# A nanobody against a Fusobacterium N-acetyltransferase domain protein

The starting design is a nanobody that sets all three CDR loops against the strands and adjoining loops of its target, an N-acetyltransferase domain-containing protein from Fusobacterium necrophorum.

Target: MRELTKREIEEKEEYIKTLRGKEEYKFYFSDESLNMPVRAWMDGGYYIDLTEYAGTFFLGAIKLQEEANSFGVVALIRQLVEEYGELCLWCYKENKQSMRFHDTFERSKKWNVKRFVDKKISLIMIERWENEKLGKFKKRI

Starting nanobody: QVQLVESGGGLVQVGGSLRLSCVVSGSSFIIASVGWYRQAPGKRREMVADILFNGRTKYAGSVKGRFTISRDNAKKTSYLQMNNVKPEDTGVYYCRLRSFDEYWGQGTQVTVSS

Modelled complex:
């Protein structure tokens, strides 16, 4: 995944809006921040961005090619959870591939995962375990 | 059929306290953010406080340290505790629920008197 520069994000504003659709922003963003990710990444298979509100980071991922695999997305998510301590993902509940993808984080038990749902949307918060900050030290000490 | 009902508004003296409540009926509360906005006569509606699904909060600078937003997911209710109120806090206070859709209450009047 190549990270886009701030200028590239600004230049791609209309493309980004098209990819994400306006419904993706209504819950997690103020109207002022609706259209501006703070960070974005792209390769031939995925567009990924990160939006911040109230100190919470929301990751959006859009598959650009049907054959694209998610290994780079998983690696980026892991990196961002380590960097920020927590990361929020969401998807439509109709999107069974995305729901299964979210489920893998929950089942792995490597992270503290909290899930929130409504009629249309599933949202997960992926966090480092509070005791995992010190857990490996405890096992070795 | 989401409904938002604000309550707890009224007359409060400068330096006093008031607690606003927003009771939500419907199925979208837990995932949603809940916000409190206010509108004074002759001014635009402004954000006062927001609380996300995860409990993180954001405040307007003018109320930081004086107001506290909270939520009770079991009661589908948000509270705005207003302490040390000032005349500029006078206005109609609206509850906002935002998830996939956005919903607003009808508002509750807060009047700060000296």
């Amino acid at each position: 995944m190549r990270e886009l520069t701030k200028r590239e994000i600004e230049e791609k504003e209309e493309y980004i809006k098209t990819l994400r659709g306006k419904e993706e922003y209504k819950f997690y963003f103020s109207d002022e921040s609706l259209n501006m990710p703070v960070r974005a990444w792209m390769d031939g298979g995925y567009y990924i961005d990160l939006t911040e509100y109230a100190g919470t980071f929301f990751l959006g991922a859009i598959k650009l090619q049907e054959e694209a695999n998610s290994f780079g997305v998983v690696a980026l998510i892991r990196q961002l959870v380590e960097e920020y301590g927590e990361l929020c993902l969401w998807c439509y509940k109709e999107n069974k591939q995305s729901m299964r993808f979210h489920d893998t984080f929950e089942r792995s038990k490597k992270w503290n995962v909290k899930r929130f749902v409504d009629k249309k949307i599933s949202l997960i918060m992926i966090e480092r375990w509070e005791n995992e900050k010190l857990g490996k030290f405890k096992k070795r000490i | 059929q989401v409904q938002l009902v604000e309550s707890g508004g009224g007359l409060v003296q400068v330096g006093g306290s008031l607690r606003l409540s927003c009771v939500v009926s419907g199925s979208s509360f837990i995932i949603a953010s809940v916000g409190w906005y206010r509108q004074a006569p002759g001014k635009r509606r402004e954000m006062v406080a927001d609380i996300l699904f995860n409990g993180r909060t954001k405040y307007a600078g003018s109320v930081k340290g004086r107001f506290t937003i909270s939520r009770d997911n079991a009661k589908k209710t948000s509270y705005l505790q207003m302490n040390n109120v000032k005349p500029e806090d006078t206005g109609v206070y609206y509850c906002r629920l935002r998830s996939f859709d956005e919903y607003w209450g009808q508002g509750t009047q807060v009047t700060v008197s000296s």

Numbering runs sequentially along each chain, not by an antibody scheme. In CDR2, the binder's Phe53 rests on target Phe58, Cys88, Phe116, Leu123 and Met125. Binder Ile31 in CDR1 and Phe100 in CDR3 both reach target Ile121, while Arg96 and Arg98 in CDR3 pair with target Asp31.

All structures and binding effects here are computed by a prediction model, so they are plausible guesses rather than measurements. Each candidate is built on and compared with the baseline, the best design so far.

## CDR2 and the rim of CDR1

The first candidate has tyrosine in place of Asn54, and the predicted consequence is severely impaired binding. The asparagine hydrogen-bonds to target Thr56; with tyrosine, the nanobody finds no reliable placement. A bulky ring may not fit where the small amide does.

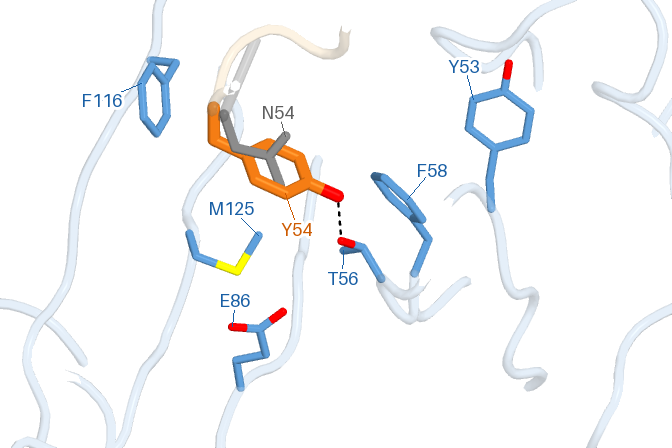
Tyrosine in place of Asn54 near target Thr56 and Phe58, with the old side chain gray, the new one orange and target residues blue. Only one of the repeated predictions is pictured each time, with dashes for its possible hydrogen bonds; a bond that most other predictions lack is treated as absent in the text.

Carrying phenylalanine in place of Leu52 and lysine in place of Arg56, the binder falls far short of the baseline in predicted binding. Leu52 lies against target Tyr53 and Ala54, and Arg56 forms a salt bridge with target Glu86. The altered binder's position is again uncertain, and this pair alone cannot show which replacement is responsible.

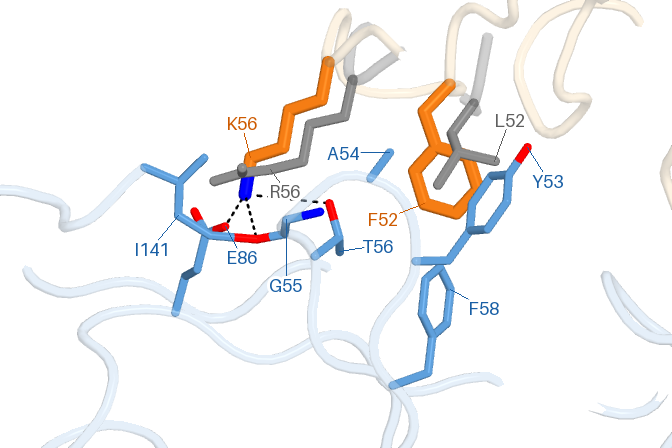
Phenylalanine in place of Leu52 and lysine in place of Arg56, near target Tyr53, Ala54 and Glu86.

Asparagine in place of Ser27 is predicted to leave affinity about the same. Either side chain only grazes target Lys119, so little seems at stake, and the baseline stands.

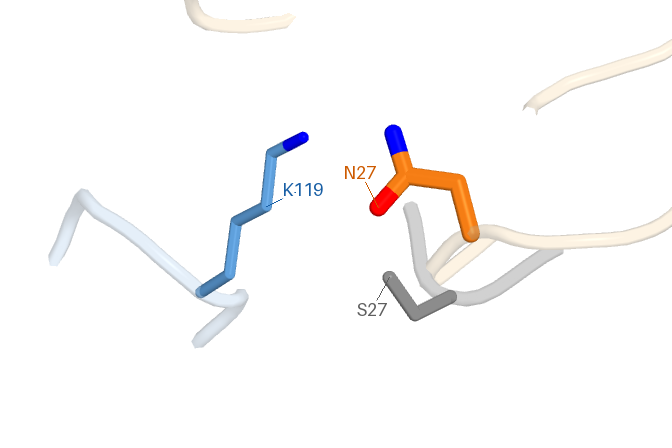
Asparagine in place of Ser27, beside target Lys119.

With histidine in place of Arg56, no net effect on binding is expected. The salt bridge to target Glu86 gives way to hydrogen bonds with target Thr56 and the Ala54 backbone, which may compensate. Histidine is not adopted.

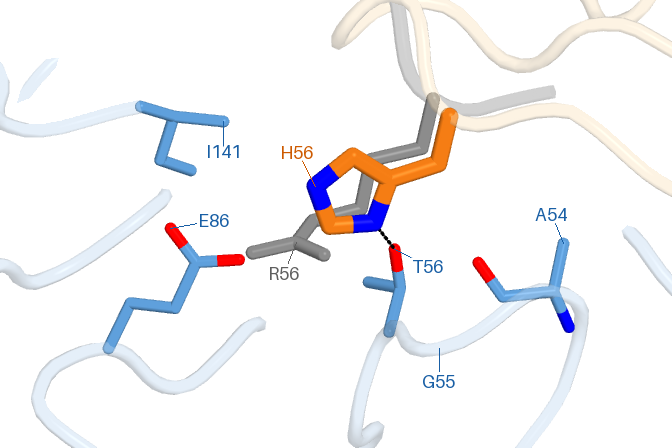
Histidine in place of Arg56, near target Ala54, Thr56 and Glu86.

## The loops around the target's aromatic residues

A candidate with lysine in place of Arg56 and tyrosine in place of Phe100 outperforms the baseline in modelled binding. Lysine keeps the salt bridge to target Glu86 and hydrogen-bonds to the target's Gly55 backbone. Tyrosine, like phenylalanine, lies against target Tyr92, Lys120 and Ile121. Credit cannot be divided, and both are carried forward. Since lysine is tolerated here, Phe52 becomes the likelier source of the earlier setback.

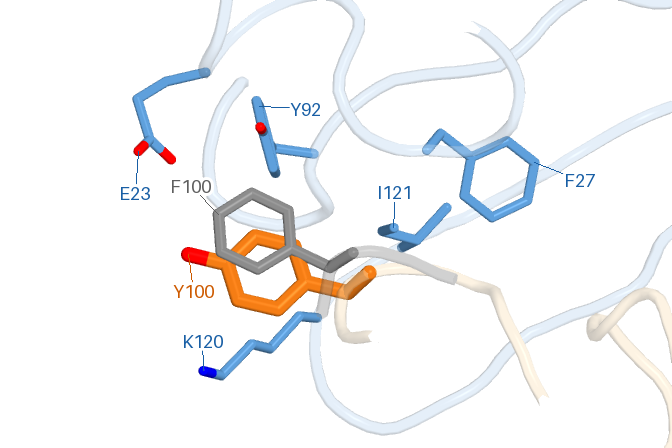
Tyrosine in place of Phe100, near target Tyr92, Lys120 and Ile121.

Proline in place of Ile31 is predicted to reduce affinity. Isoleucine nestles among target Phe27, Phe116, Asp118 and Ile121, whereas proline makes no lasting contact. It probably lacks the reach, and may also constrain the loop.

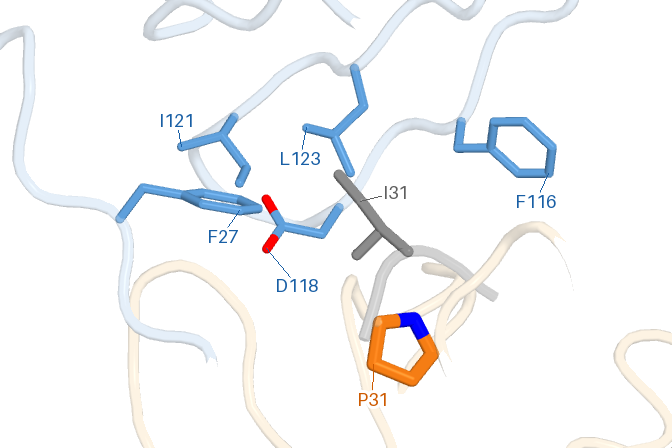
Proline in place of Ile31, near target Phe27, Phe116 and Ile121.

The binder next takes phenylalanine in place of Ser33, and a large enhancement of predicted binding follows. Serine merely brushes target Tyr28, but the ring settles against target Tyr28, Leu34, Tyr53 and Phe58, apparently filling a vacant hydrophobic space. Binder Leu52 also gains contact with target Phe58, and Arg96 pairs with target Glu32. This becomes the baseline.

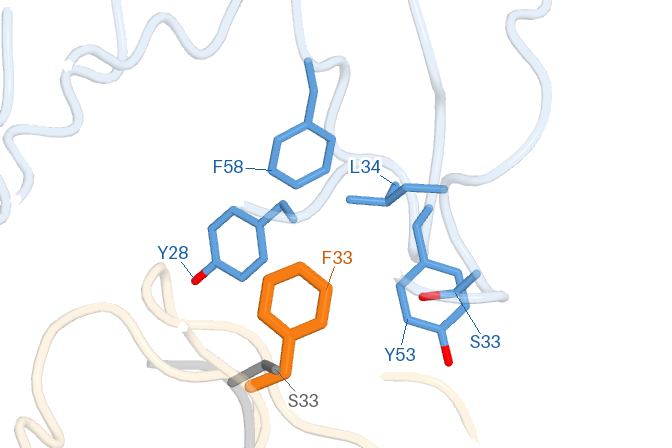
Phenylalanine in place of Ser33, among target Tyr28, Leu34, Tyr53 and Phe58.

With proline in place of Ala32 and leucine in place of Asn54, the candidate is computed to bind far less well. Position 32 has little contact either way. Leucine gives up the hydrogen bond to target Thr56 and meets target Lys114 and Met125. The nanobody shifts, and its Ile31 loses a backbone hydrogen bond to target Tyr28. This fits a preference for asparagine at 54, though proline could contribute.

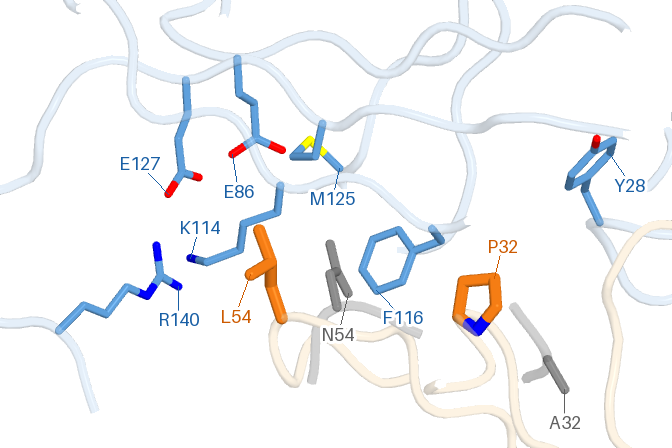
Proline in place of Ala32 and leucine in place of Asn54, near target Lys114, Phe116 and Met125.

Tyrosine in place of Phe33, with methionine in place of Tyr100, is expected to lower affinity. Of the phenylalanine's partners, the new ring retains only target Tyr53, perhaps because a hydroxyl suits that greasy space poorly. Methionine lacks the hydrogen bond that Tyr100 makes to target Asp118 in this baseline. Either loss could matter.

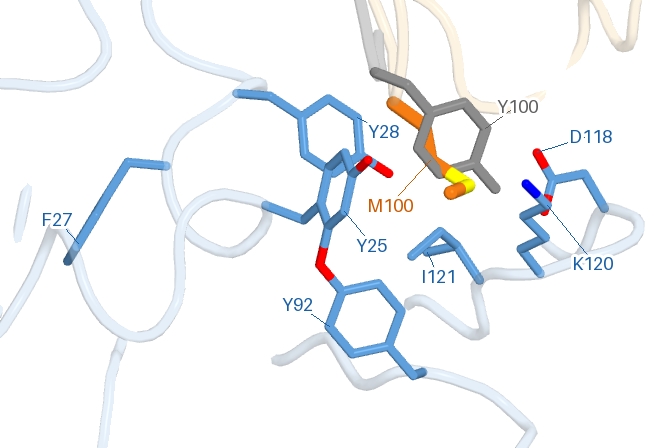
Methionine in place of Tyr100, near target Tyr92, Asp118 and Ile121.

## CDR3 and its neighbors across the interface

The replacements here are serine in place of Thr57 and histidine in place of Arg96, and predicted binding suffers. Position 57 hardly meets target Ala54 before or after. Histidine, shorter and mostly uncharged, loses the salt bridge to target Glu32, making it the more plausible cause.

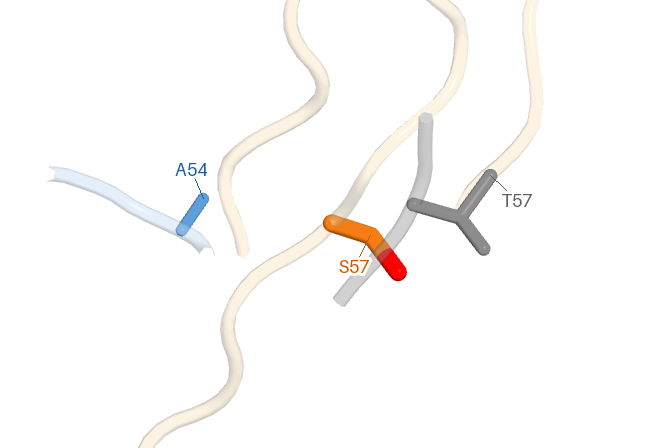
Serine in place of Thr57, beside target Ala54.

Bearing phenylalanine in place of both Ile31 and Tyr100, the binder trails the baseline badly in modelled binding. Phe31 keeps much of the isoleucine's surroundings but trades target Phe27 for Phe116, and Phe100 cannot hydrogen-bond to target Asp118. Binder Phe33 and Leu52 also lose some packing, so the larger residue at 31 may disturb the fit nearby.

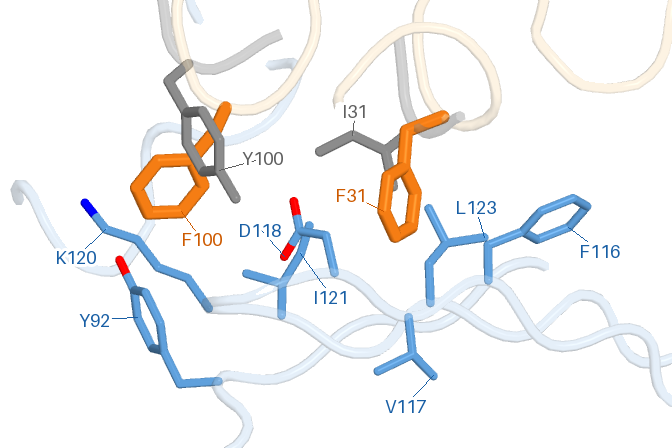
Phenylalanine in place of Ile31 and Tyr100, near target Phe116, Asp118 and Ile121.

Tryptophan in place of both Phe53 and Tyr100 is predicted to cut affinity sharply. Trp53 stays on the same hydrophobic patch but loses target Phe116, while Trp100 loses target Phe27 and the hydrogen bond to Asp118. Larger rings seem to buy no better fit, though their effects are not separated.

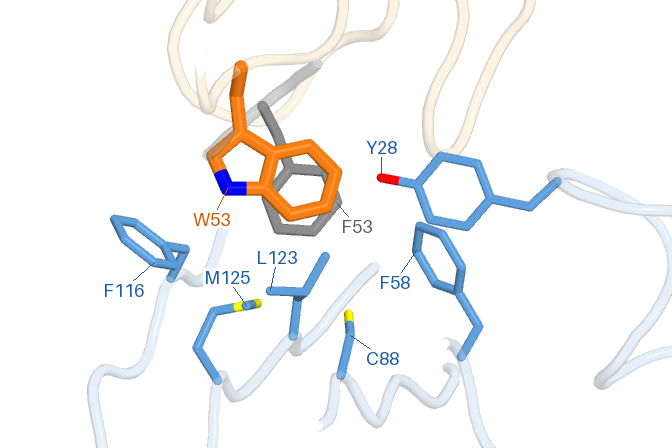
Tryptophan in place of Phe53, near target Phe58, Phe116 and Met125.

When the binder has aspartate in place of Ser28 and tryptophan in place of Tyr100, the expected result is weaker binding. Both original residues hydrogen-bond to target Asp118, and neither newcomer does. Aspartate also brings a negative charge close to that carboxylate, which is probably repulsive.

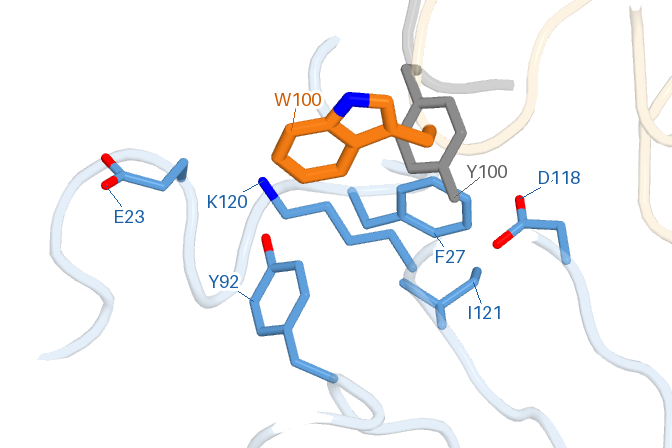
Tryptophan in place of Tyr100, near target Phe27, Tyr92 and Asp118.

A candidate with tyrosine in place of Thr57 and phenylalanine in place of Tyr100 underperforms the baseline in predicted binding. Position 57 remains at the fringe, by target Ala54. Phe100 loses target Phe27 and the bond to Asp118, again suggesting that the hydroxyl is useful, without isolating it.

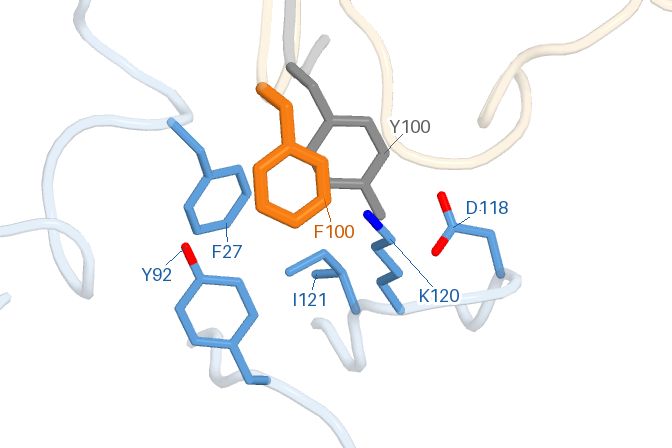
Phenylalanine in place of Tyr100, near target Tyr92, Asp118 and Ile121.

## Charged residues of CDR2 and CDR3

Asparagine in place of Asp50 is predicted to reduce affinity greatly. Both residues touch and hydrogen-bond to target Tyr53, so the direct contacts do not explain the drop. Some packing is lost at binder Ile31, Phe33 and Arg98; the charge may help organize the loops, but that is conjecture.

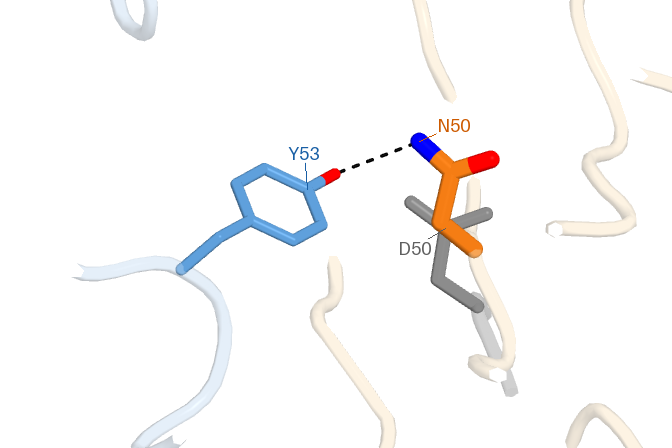
Asparagine in place of Asp50, beside target Tyr53.

Serine in place of Lys56 comes with histidine in place of Arg96, and computed binding declines. Serine hydrogen-bonds to target Thr56, but the salt bridges to target Glu86 and Glu32 both disappear. Since histidine at 56 did without the first, losing the second may matter more.

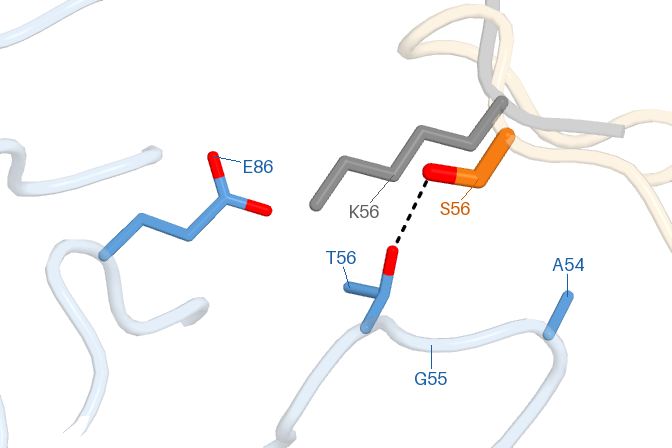
Serine in place of Lys56, near target Ala54, Thr56 and Glu86.

With aspartate in place of Ser28 and phenylalanine in place of Arg98, the binder ranks far below the baseline in predicted binding. Aspartate again sits near the like charge of target Asp118, despite a new hydrogen bond to the target's Lys119 backbone. Phenylalanine exchanges the salt bridge with target Asp31 for packing against target Phe27 and Tyr28, and binder Arg96 loses target Glu32. The added packing apparently cannot offset these electrostatic costs.

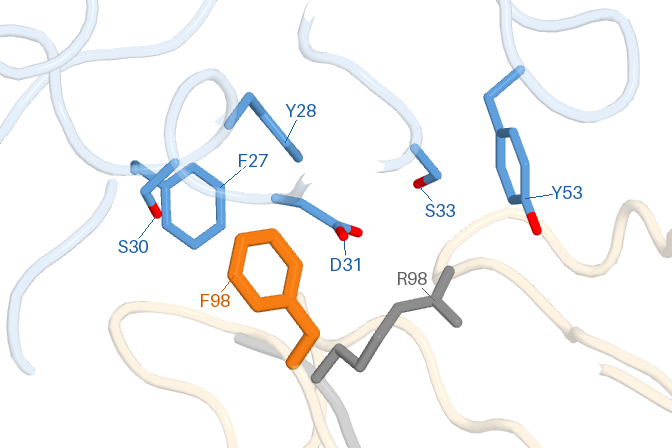
Phenylalanine in place of Arg98, near target Phe27, Tyr28 and Asp31.

## What the target asks of a binder

The best design has phenylalanine in place of Ser33, lysine in place of Arg56 and tyrosine in place of Phe100. Its interface is confidently modelled, and its predicted binding is far better than the starting design's.

Final nanobody: QVQLVESGGGLVQVGGSLRLSCVVSGSSFIIAFVGWYRQAPGKRREMVADILFNGKTKYAGSVKGRFTISRDNAKKTSYLQMNNVKPEDTGVYYCRLRSYDEYWGQGTQVTVSS

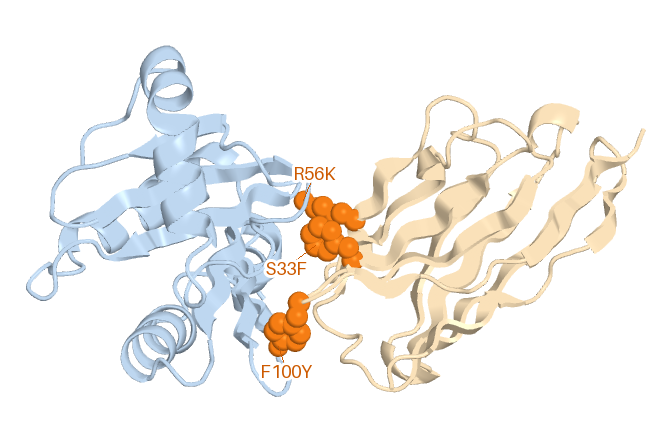
The final complex, target pale blue and binder pale orange, with side chains that differ from the start as orange spheres.

The predictions favor a closely fitted hydrophobic center. The clearest gain comes from phenylalanine at binder position 33, against target Tyr28, Leu34, Tyr53 and Phe58. Binder Ile31, Leu52 and Phe53 complete that center, and candidates that enlarge them fare much worse, although always alongside another replacement.

Around it, the predictions favor specific polar partners on the binder: Asp50 for target Tyr53, Asn54 for target Thr56, Ser28 and Tyr100 for target Asp118, and arginines at 96 and 98 for target Glu32 and Asp31. Binder position 56 is more accommodating, with lysine retained opposite target Glu86, and position 27 tolerates asparagine. They argue against proline at 31, a bulky residue at 54, neutralizing Asp50 or the CDR3 arginines, and placing an acid beside target Asp118.